Researcher: The target is the DNA primase TraC from [Eubacterium] infirmum, possibly just one domain. The site spans several helices and nearby strands and loops.

Target: MTKNYREEIADFFILALDEDPIEFIKGWNFSQTGSPMNSFTYKEYSGINKLYLKIIEVKNGYGDNRWLTFKQIQDKGYHLQKGAKGAKVEYYIPYDNKEKKWISFDEYNKYSRDPEFDDERFSLKQRIYTVFNASLIDGIE

Starting minibinder: MSKELIERLAELAKKYAKEYVYLYIEAQDVYSEAAKKGKFSIEVIKEYKRLQKLADEKLNEAFSIFWIIIELMEQ

In silico complex, binder last:
């Protein structure tokens, strides 16, 4: 039966630690290009996404912490190498059902302090993206 | 320092690293459940952050032990 995405990440991490924990930990620290990051926004990934992308960087020997969606690759005129494998990232973002727009968690917190706060106005939505490490992309610097 | 001590430290560090992963999974599940059930609130954010903090503490403990082991093995 199909394991859910999060259980697959846990199994991946545990397997890496069981195979060679010392080399995995050394690789984790020596891939000090920083935390995995979105190359367009320069924002670091966080939570389970940070863990997942970092594990991939270490296991594949990528020396690059930059990750792009296919659309971002196309928009820059870069070329994804044939056979490149992407990674799925889970993203949760508040949605304003009244104004029909995405808002940040910081904006949601501001609304939650309003005496007229309507807790039914906002939803939390899941978005899933596929991203590719810069090492798999031609034309990027 | 005995070989046995290093092995016990490694097992403890792996235990903490596994706890870290499952705490992060639990945090993600808090958001996943809120998204599926439509029950989003400030308390969901607080629980997510609480679990993330606990996970980060476990990772720090695990990595601290692994670095001690590395230093012992390289001396």
């Amino acid at each position: 039966m199909t394991k859910n995405y999060r259980e697959e990440i846990a199994d991946f991490f545990i397997l890496a630690l069981d195979e060679d924990p010392i080399e995995f930990i050394k690789g984790w620290n020596f891939s000090q290009t920083g935390s995995p990051m979105n190359s367009f926004t320069y924002k670091e990934y966080s939570g389970i996404n940070k863990l997942y992308l970092k594990i991939i960087e270490v296991k594949n020997g990528y020396g690059d912490n930059r990750w792009l969606t296919f659309k971002q690759i196309q928009d820059k005129g870069y070329h994804l190498q044939k056979g490149a494998k992407g990674a799925k990232v889970e993203y949760y973002i508040p949605y304003d059902n009244k104004e029909k727009k995405w808002i940040s968690f910081d904006e949601y917190n501001k609304y939650s302090r309003d005496p007229e706060f309507d807790d039914e106005r906002f939803s939390l939505k899941q978005r899933i993206y596929t991203v590719f490490n810069a090492s798999l992309i031609d034309g990027i610097e | 320092m005995s070989k046995e001590l290093i092995e016990r430290l490694a097992e403890l560090a792996k235990k903490y690293a596994k706890e870290y992963v499952y705490l992060y999974i639990e945090a993600q599940d808090v958001y996943s459940e809120a998204a599926k059930k439509g029950k989003f609130s400030i308390e969901v954010i607080k629980e997510y952050k609480r679990l993330q903090k606990l996970a980060d503490e476990k990772l720090n403990e695990a990595f601290s032990i692994f670095w001690i082991i590395i230093e012992l093995m390289e001396q």

Modeller: Every structure and outcome here is a computed prediction, with nothing measured in an assay. The binder has two helices joined by a loop. Each step mutates the template, the best design so far. Residues are the binder's unless labelled as the target's.

Researcher: In the first helix, V21 touches target A10, F13 and L51, and Q28 target R6, I48 and Y92. Do V21L and Q28S do anything to binding?

Modeller: Not really, the prediction is neutral, so the template stays. L21 trades target L51 for I14, and S28 hydrogen-bonds to target R6 and E90 but leaves Y92. Gains and losses may cancel.

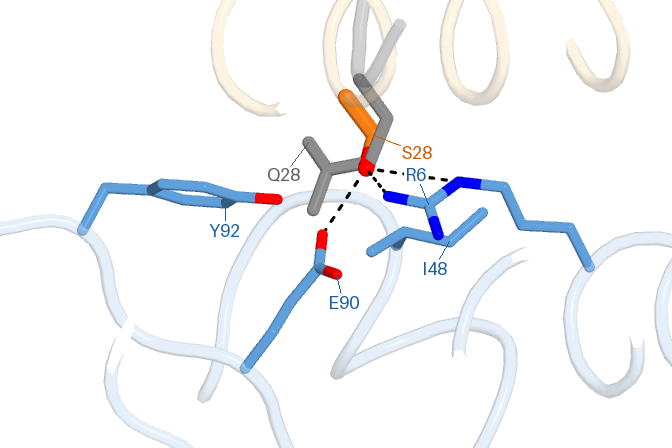
Q28S near target R6, I48, E90 and Y92, with the old side chain gray, the new orange and the target blue. These views use one predicted model apiece and draw its polar contacts as dashes; a bond that most other predictions lack is treated as absent in the text.

Researcher: K14, D29 and E74 form salt bridges with target D18, R6 and K26, respectively. Loop residue F40 nestles against target F105, Y108 and L124. Tell me plainly whether K14E, D29Y, F40Y and E74G help or harm.

Modeller: They harm predicted binding greatly, leaving no reliable pose. Removing those charge pairs is a plausible cause.

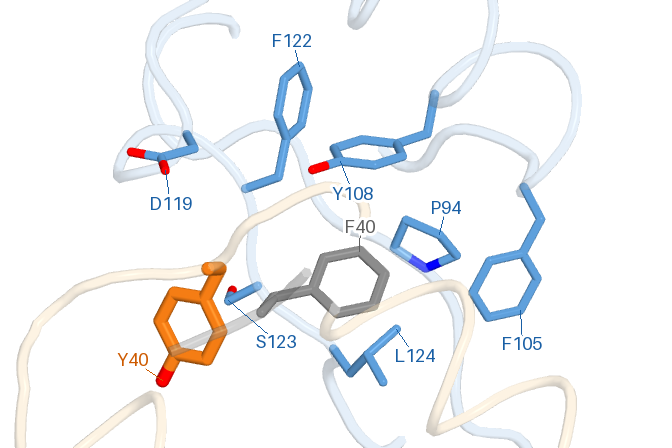
F40Y near target F105, Y108 and L124.

Researcher: Y20 lies against target F13 and L51, while I42, in the second helix, grazes target Y108, N109 and S112. What happens with Y20F and I42P?

Modeller: Predicted binding improves, making this the template. F20 keeps both partners, P42 rests on target Y108, S112 and F117, and K39 reaches target D119 and E120. Proline may steady the helix's start, or the greasy patch may favor losing the hydroxyl.

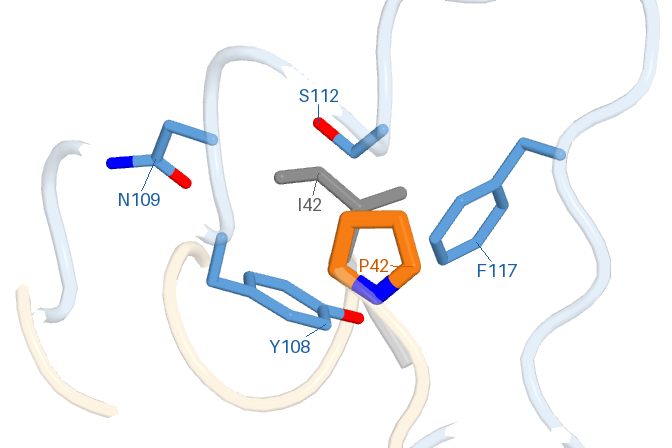
I42P near target Y108, S112 and F117.

Researcher: D29 pairs with target R6, Y31 covers target Y92, F105 and L124, A34 brushes target L124, and I69 meets target I22. Are D29F, Y31P, A34N and I69V bad news?

Modeller: Yes, predicted binding suffers. The salt bridge goes, P31 keeps only target Y92, and N34 and V69 touch little. Proline may also distort the helix.

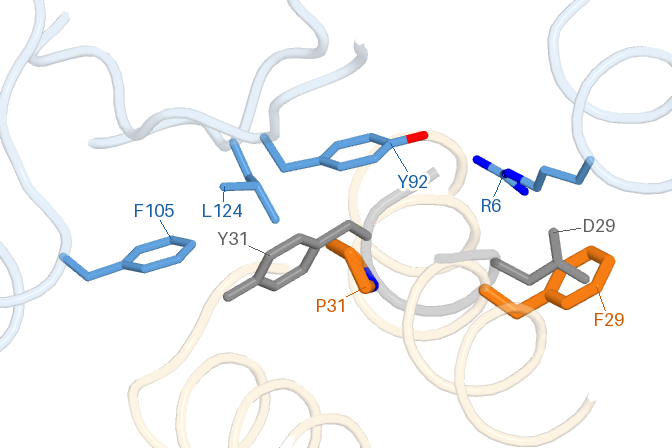
Y31P and D29F near target R6, Y92, F105 and L124.

Researcher: Q28 touches target R6 and I48 and hydrogen-bonds to target E90. Loop residue S41 touches target D119. Do Q28L and S41P change anything?

Modeller: Yes, modelled binding weakens sharply. The binder shifts, with L28 against target E7 and Y92 and P41 still on target D119. F20 loses target L51 and V21 loses target F13, so this pose may fit less well.

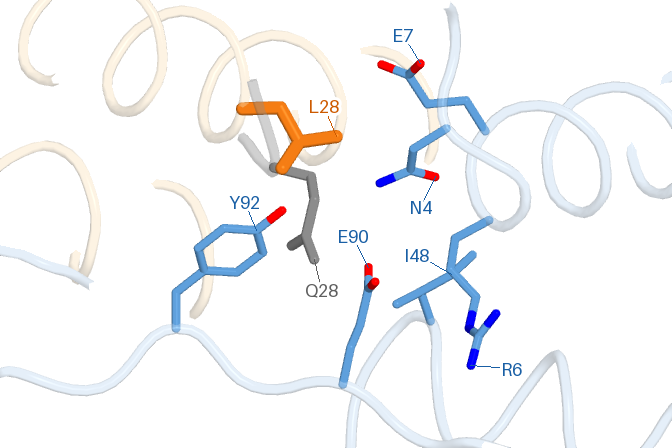
Q28L near target R6, E7, E90 and Y92.

Researcher: A17 touches target F13, which L59 only skims. G38 grazes target S123, and E74 pairs with target K26. Do A17S, G38N, L59F and E74Q help or harm?

Modeller: Neither, really, in the prediction, and the template stands. N38 hydrogen-bonds to target S123 and F59 finds target F30, perhaps offsetting the lost salt bridge and S17's looser fit.

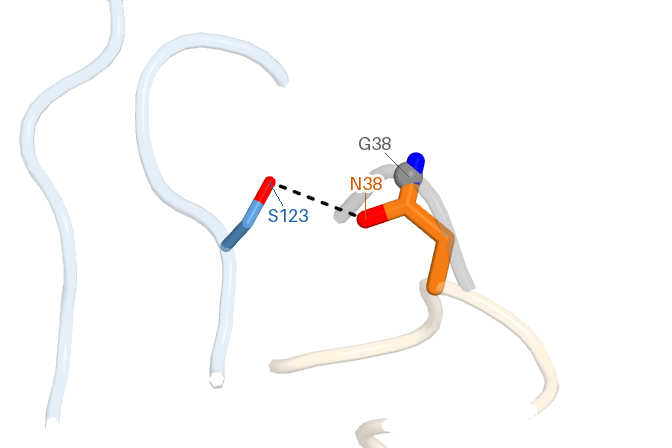
G38N near target S123.

Researcher: I25 contacts target R6, I69 target I22, and E74 target K26. D56 has no stable partner. What happens with I25F, D56E, I69V and E74K?

Modeller: Predicted binding gets much weaker. F25 adds target I9 and A10, and E56 bonds to target G47's backbone, but the binder moves and the salt bridge to target K26 disappears. The bulky ring may force that shift.

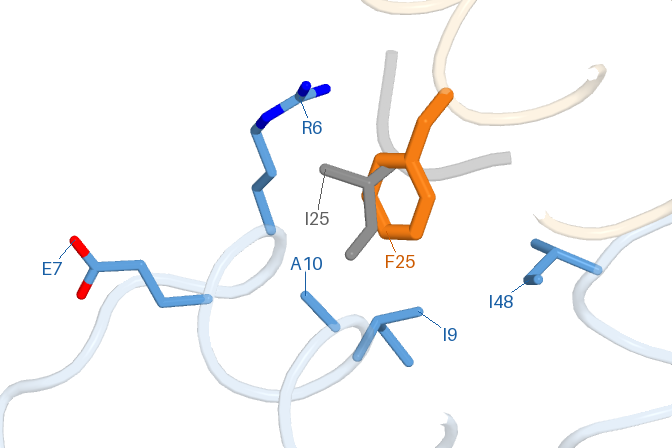
I25F near target R6, I9 and A10.

Researcher: Y31 covers target Y92, F105 and L124, and I45 touches target F105 and Y108. Are Y31K and I45V bad news?

Modeller: Yes, computed binding falls. V45 keeps its partners, but K31 loses target F105, and the loop sheds contacts. Lysine probably suits this aromatic patch poorly.

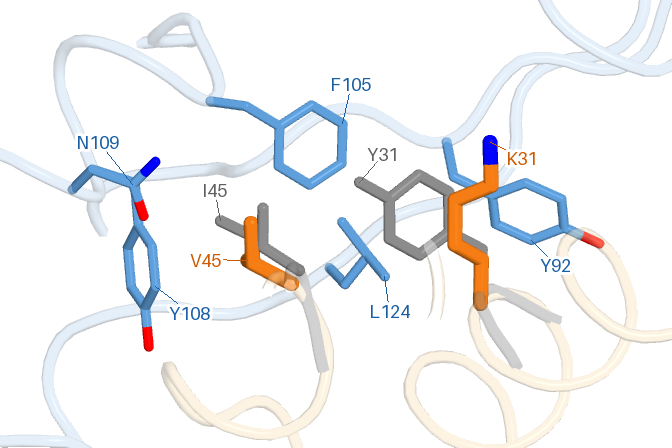
Y31K and I45V near target Y92, F105, Y108 and L124.

Researcher: D29 pairs with target R6, S32 grazes target R6 and Y92, A35 touches target Y92, and K39 meets target D119 and E120. Do D29E, S32A, A35S and K39E affect binding?

Modeller: Yes, it is predicted to weaken greatly, with no dependable pose. Repulsion between E39 and those target acids is one possibility.

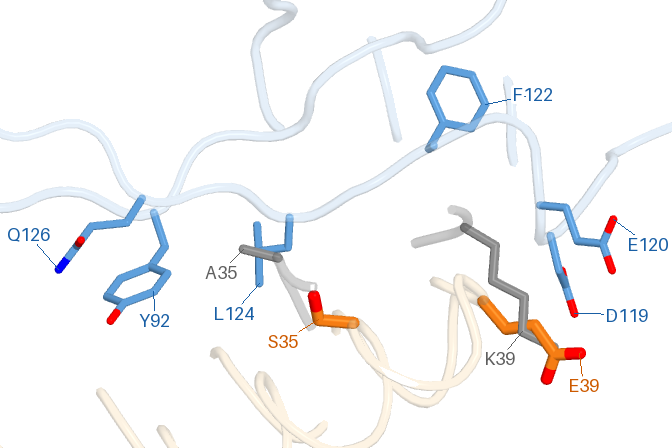
K39E and A35S near target Y92, D119 and E120.

Researcher: Y31 sits on target Y92, F105 and L124, and F66 on target L17, P21 and I25. Plainly, do Y31F and F66V help or harm?

Modeller: They harm predicted binding. F31 keeps its partners, but V66 retains only target I25, and the loop loses contacts. Valine may be too small for that hydrophobic surface.

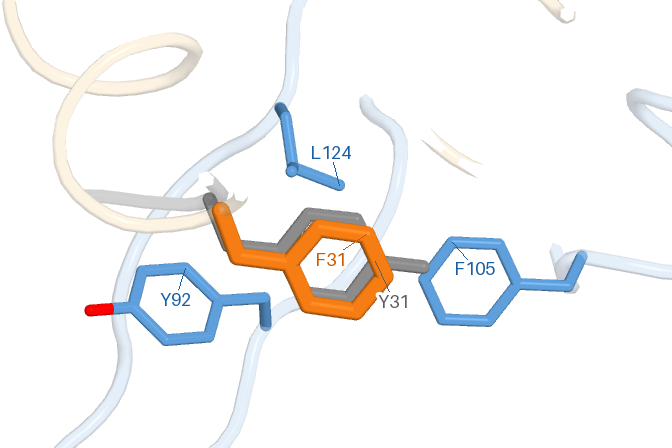
Y31F near target Y92, F105 and L124.

Researcher: Y24 touches target G47, I48 and L51, and F66 target L17, P21 and I25. F40 spans target P94, F105, Y108 and F122 through L124, while S41 meets target D119. What happens with Y24D, F40L, S41P and F66I?

Modeller: Predicted binding improves, and this becomes the template. In a shifted pose, D24 forms a salt bridge with target R6, and I66 contacts target F13, L17, I25 and W28. L40 gives up target P94 and F105, but both L40 and P41 make backbone hydrogen bonds to target Y108. S41P also featured in an earlier loss, so context seems to matter.

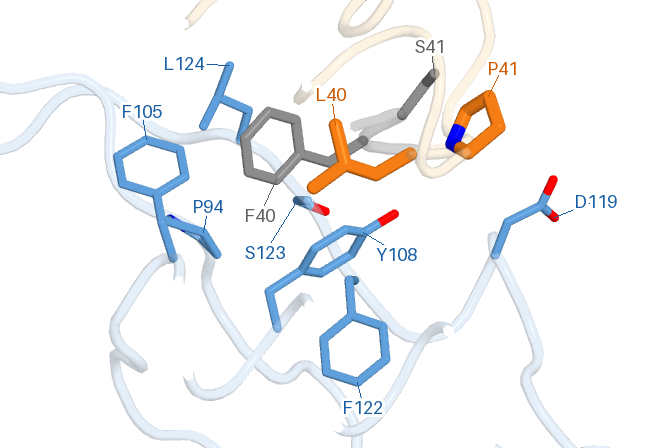
F40L and S41P near target Y108, D119, F122 and L124.

Researcher: A13 skims target F13 and L17, F20 covers target G47, I48 and L51, and K39 meets target D119 and E120. D56 bonds to target G47 and pairs with target K50. Are A13L, F20G, K39Q and D56E bad news?

Modeller: Yes, modelled binding suffers badly. L13 packs more closely, but G20 has no lasting contact, and Q39 and E56 only graze the target. Glycine probably leaves a gap and loosens the helix.

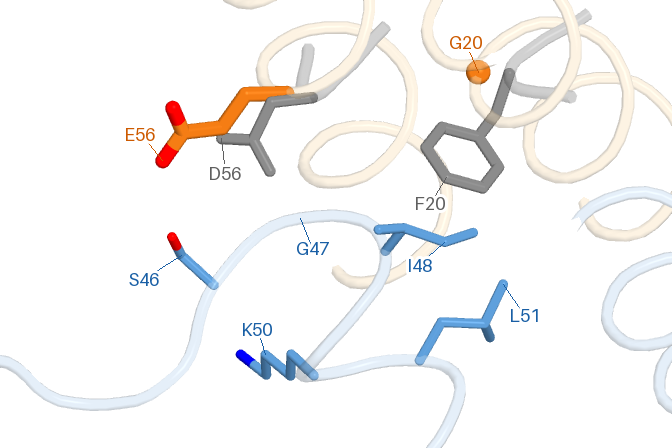
D56E and F20G near target G47, I48, K50 and L51.

Researcher: K14 pairs with target D18, Y31 touches target Y92 and L124, and I45 target F105, Y108 and L124. Do K14F, Y31P and I45Q matter?

Modeller: Yes, they greatly weaken predicted binding. Most of their packing survives, but F14 cannot form the salt bridge and Q45 loses target L124. Those losses, or proline straining the helix, could explain it.

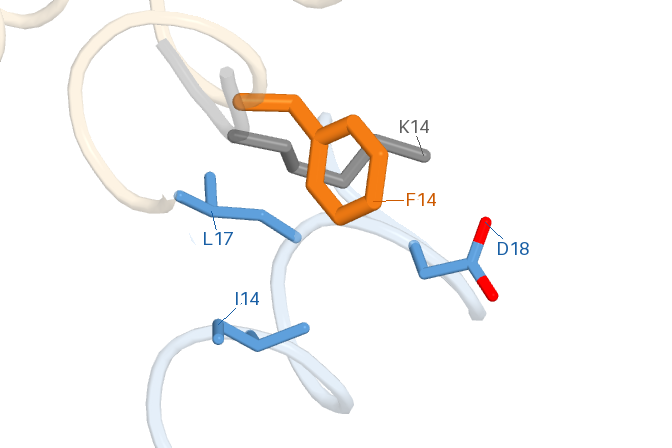
K14F near target I14, L17 and D18.

Researcher: E7 has no stable partner, F20 covers target G47, I48 and L51, Y31 touches target Y92 and L124, and M73 brushes target I25 and K26. Do E7D, F20Y, Y31A and M73E help or harm?

Modeller: They harm expected binding greatly. The pose shifts, Y20 hydrogen-bonds to target I48's backbone, and A31 loses target L124. The new bond may not repay the lost packing.

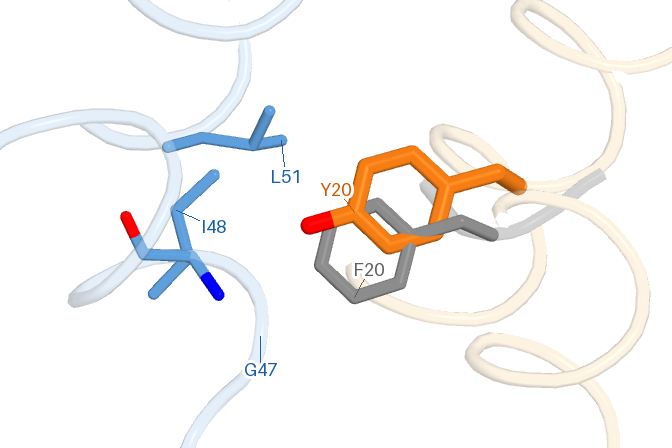
F20Y near target G47, I48 and L51.

Researcher: K15 makes no regular contact, D24 pairs with target R6, K49 touches target F105, and I66 target F13, L17, I25 and W28. What happens with K15E, D24N, K49N and I66V?

Modeller: Predicted binding gets weaker. The binder shifts, N24 lacks the salt bridge, N49 loses contact, and V66 reaches only target I25 and K26. Lost charge and bulk may both count.

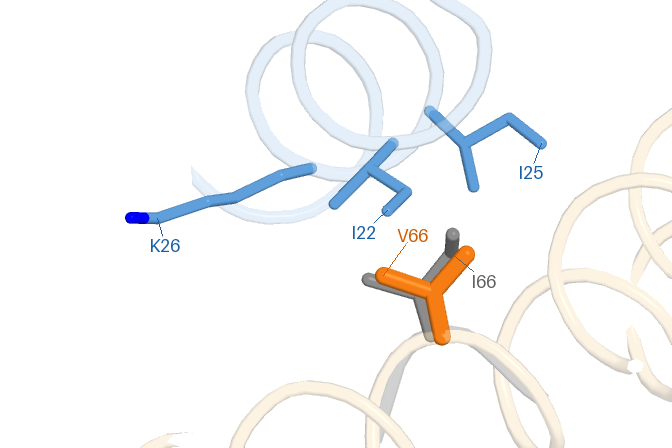
I66V near target I22, I25 and K26, with the old binder overlaid on the new pose.

Researcher: V21 touches target E7 and A10, with D24 and I66 placed as before. Are V21L, D24N and I66V bad news?

Modeller: Yes, predicted binding drops. L21 reaches target F13, I14 and L51 in a shifted pose, but the salt bridge to target R6 goes again, and V66 leaves target F13, L17 and W28. That casts suspicion on D24N and I66V without separating them.

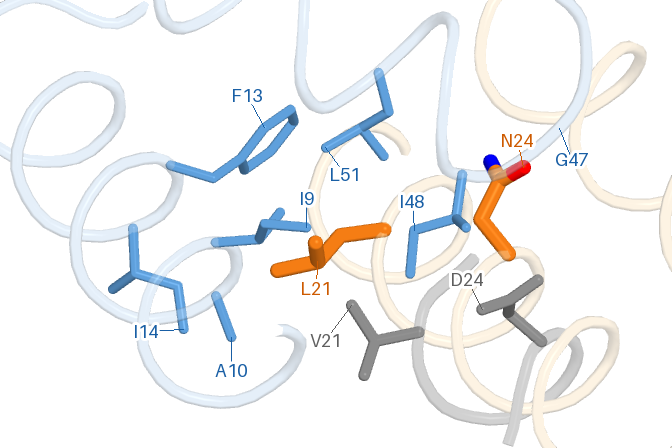
V21L and D24N near target A10, F13, I14 and L51.

Researcher: The backbones of L40 and P41 bond to target Y108, K49 touches target F105, and I69 target I25. Do L40I, P41L, K49E and I69W do anything?

Modeller: Yes, they weaken modelled binding. W69 adds target L17 and P21, but both bonds vanish, I40 keeps only target L124, and E49 lies near the like-charged target D106. The loop probably fits less snugly.

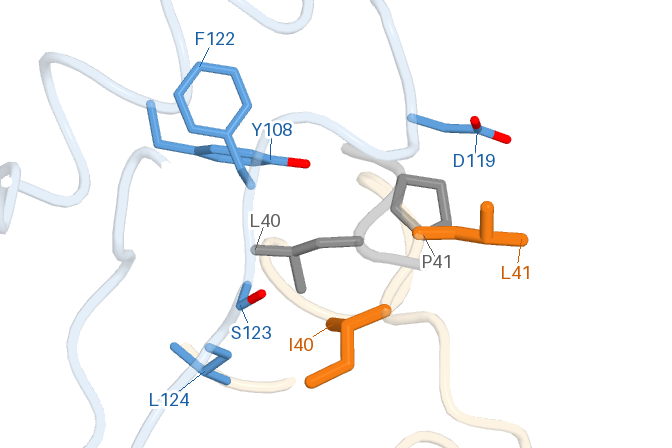
L40I and P41L near target Y108, D119 and L124.

Researcher: V21 touches target E7 and A10, Q28 touches target R6, and D56 bonds to target G47 and pairs with target K50. Do V21K, Q28L and D56N help or harm?

Modeller: They help predicted binding, giving a new template. K21 forms a salt bridge with target D11, L28 lies against target K3, R6 and Y92, and D29 pairs with target K3. N56 keeps the bond to target G47 but loses its salt bridge. The new charge pairs may outweigh that loss. Q28L fared badly in different company, so its own effect is unclear.

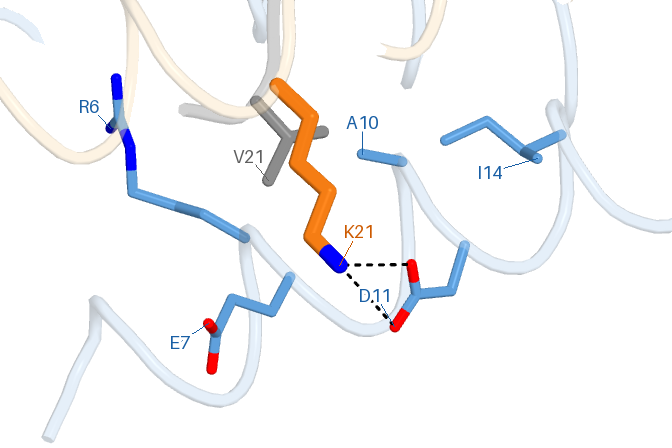
V21K near target E7, A10, D11 and I14.

Researcher: P41 bonds to target Y108, P42 touches target S112 and F117, and W67 target W28 and T33. What happens with P41Y, P42H and W67Q?

Modeller: Nothing really; predicted binding is roughly unchanged, and the template stays. Y41 meets target E120, and H42 hydrogen-bonds to target Y108 and D119, perhaps compensating for Q67 losing contact.

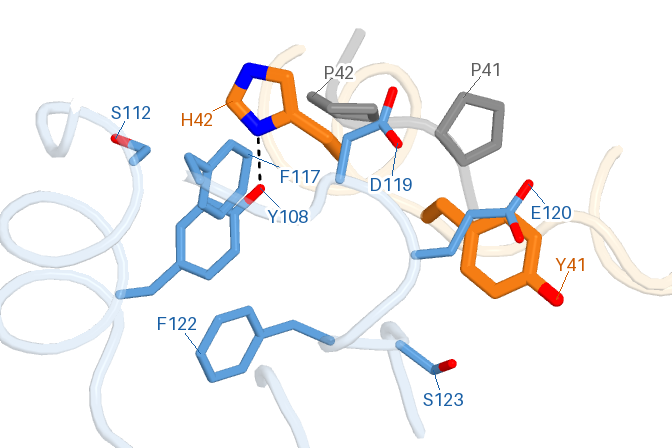
P42H and P41Y near target Y108, F117, D119 and E120, with the old binder overlaid on the new pose.

Researcher: Which design is best overall?

Modeller: The one carrying Y20F, V21K, Y24D, Q28L, F40L, S41P, I42P, D56N and F66I. It is predicted to bind far better than the start, with a confidently modelled interface.

Final design: MSKELIERLAELAKKYAKEFKYLDIEALDVYSEAAKKGKLPPEVIKEYKRLQKLANEKLNEAFSIIWIIIELMEQ

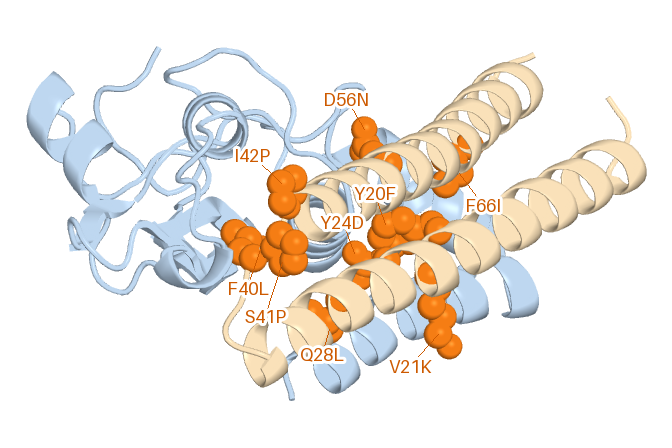
The whole final complex, with the target pale blue, the binder pale orange and changed side chains as orange spheres.

Researcher: So what does this target want?

Modeller: The predictions favor hydrophobic packing bordered by matched charges, though mutations always came in groups, so individual roles are inferred. F20 covers target I48 and L51, while F63 and I66 meet target F13 and W28. Y31, L40 and I45 line the patch around target Y92, Y108 and L124, aided by the loop's backbone hydrogen bonds. Positive K14, K21 and K39 face target D18, D11 and D119, and negative D24 and D29 face target R6 and K3.

The predictions argue against removing or reversing those charges, putting glycine at binder position 20 or valine at 66, and replacing Y31, especially with a mid-helix proline.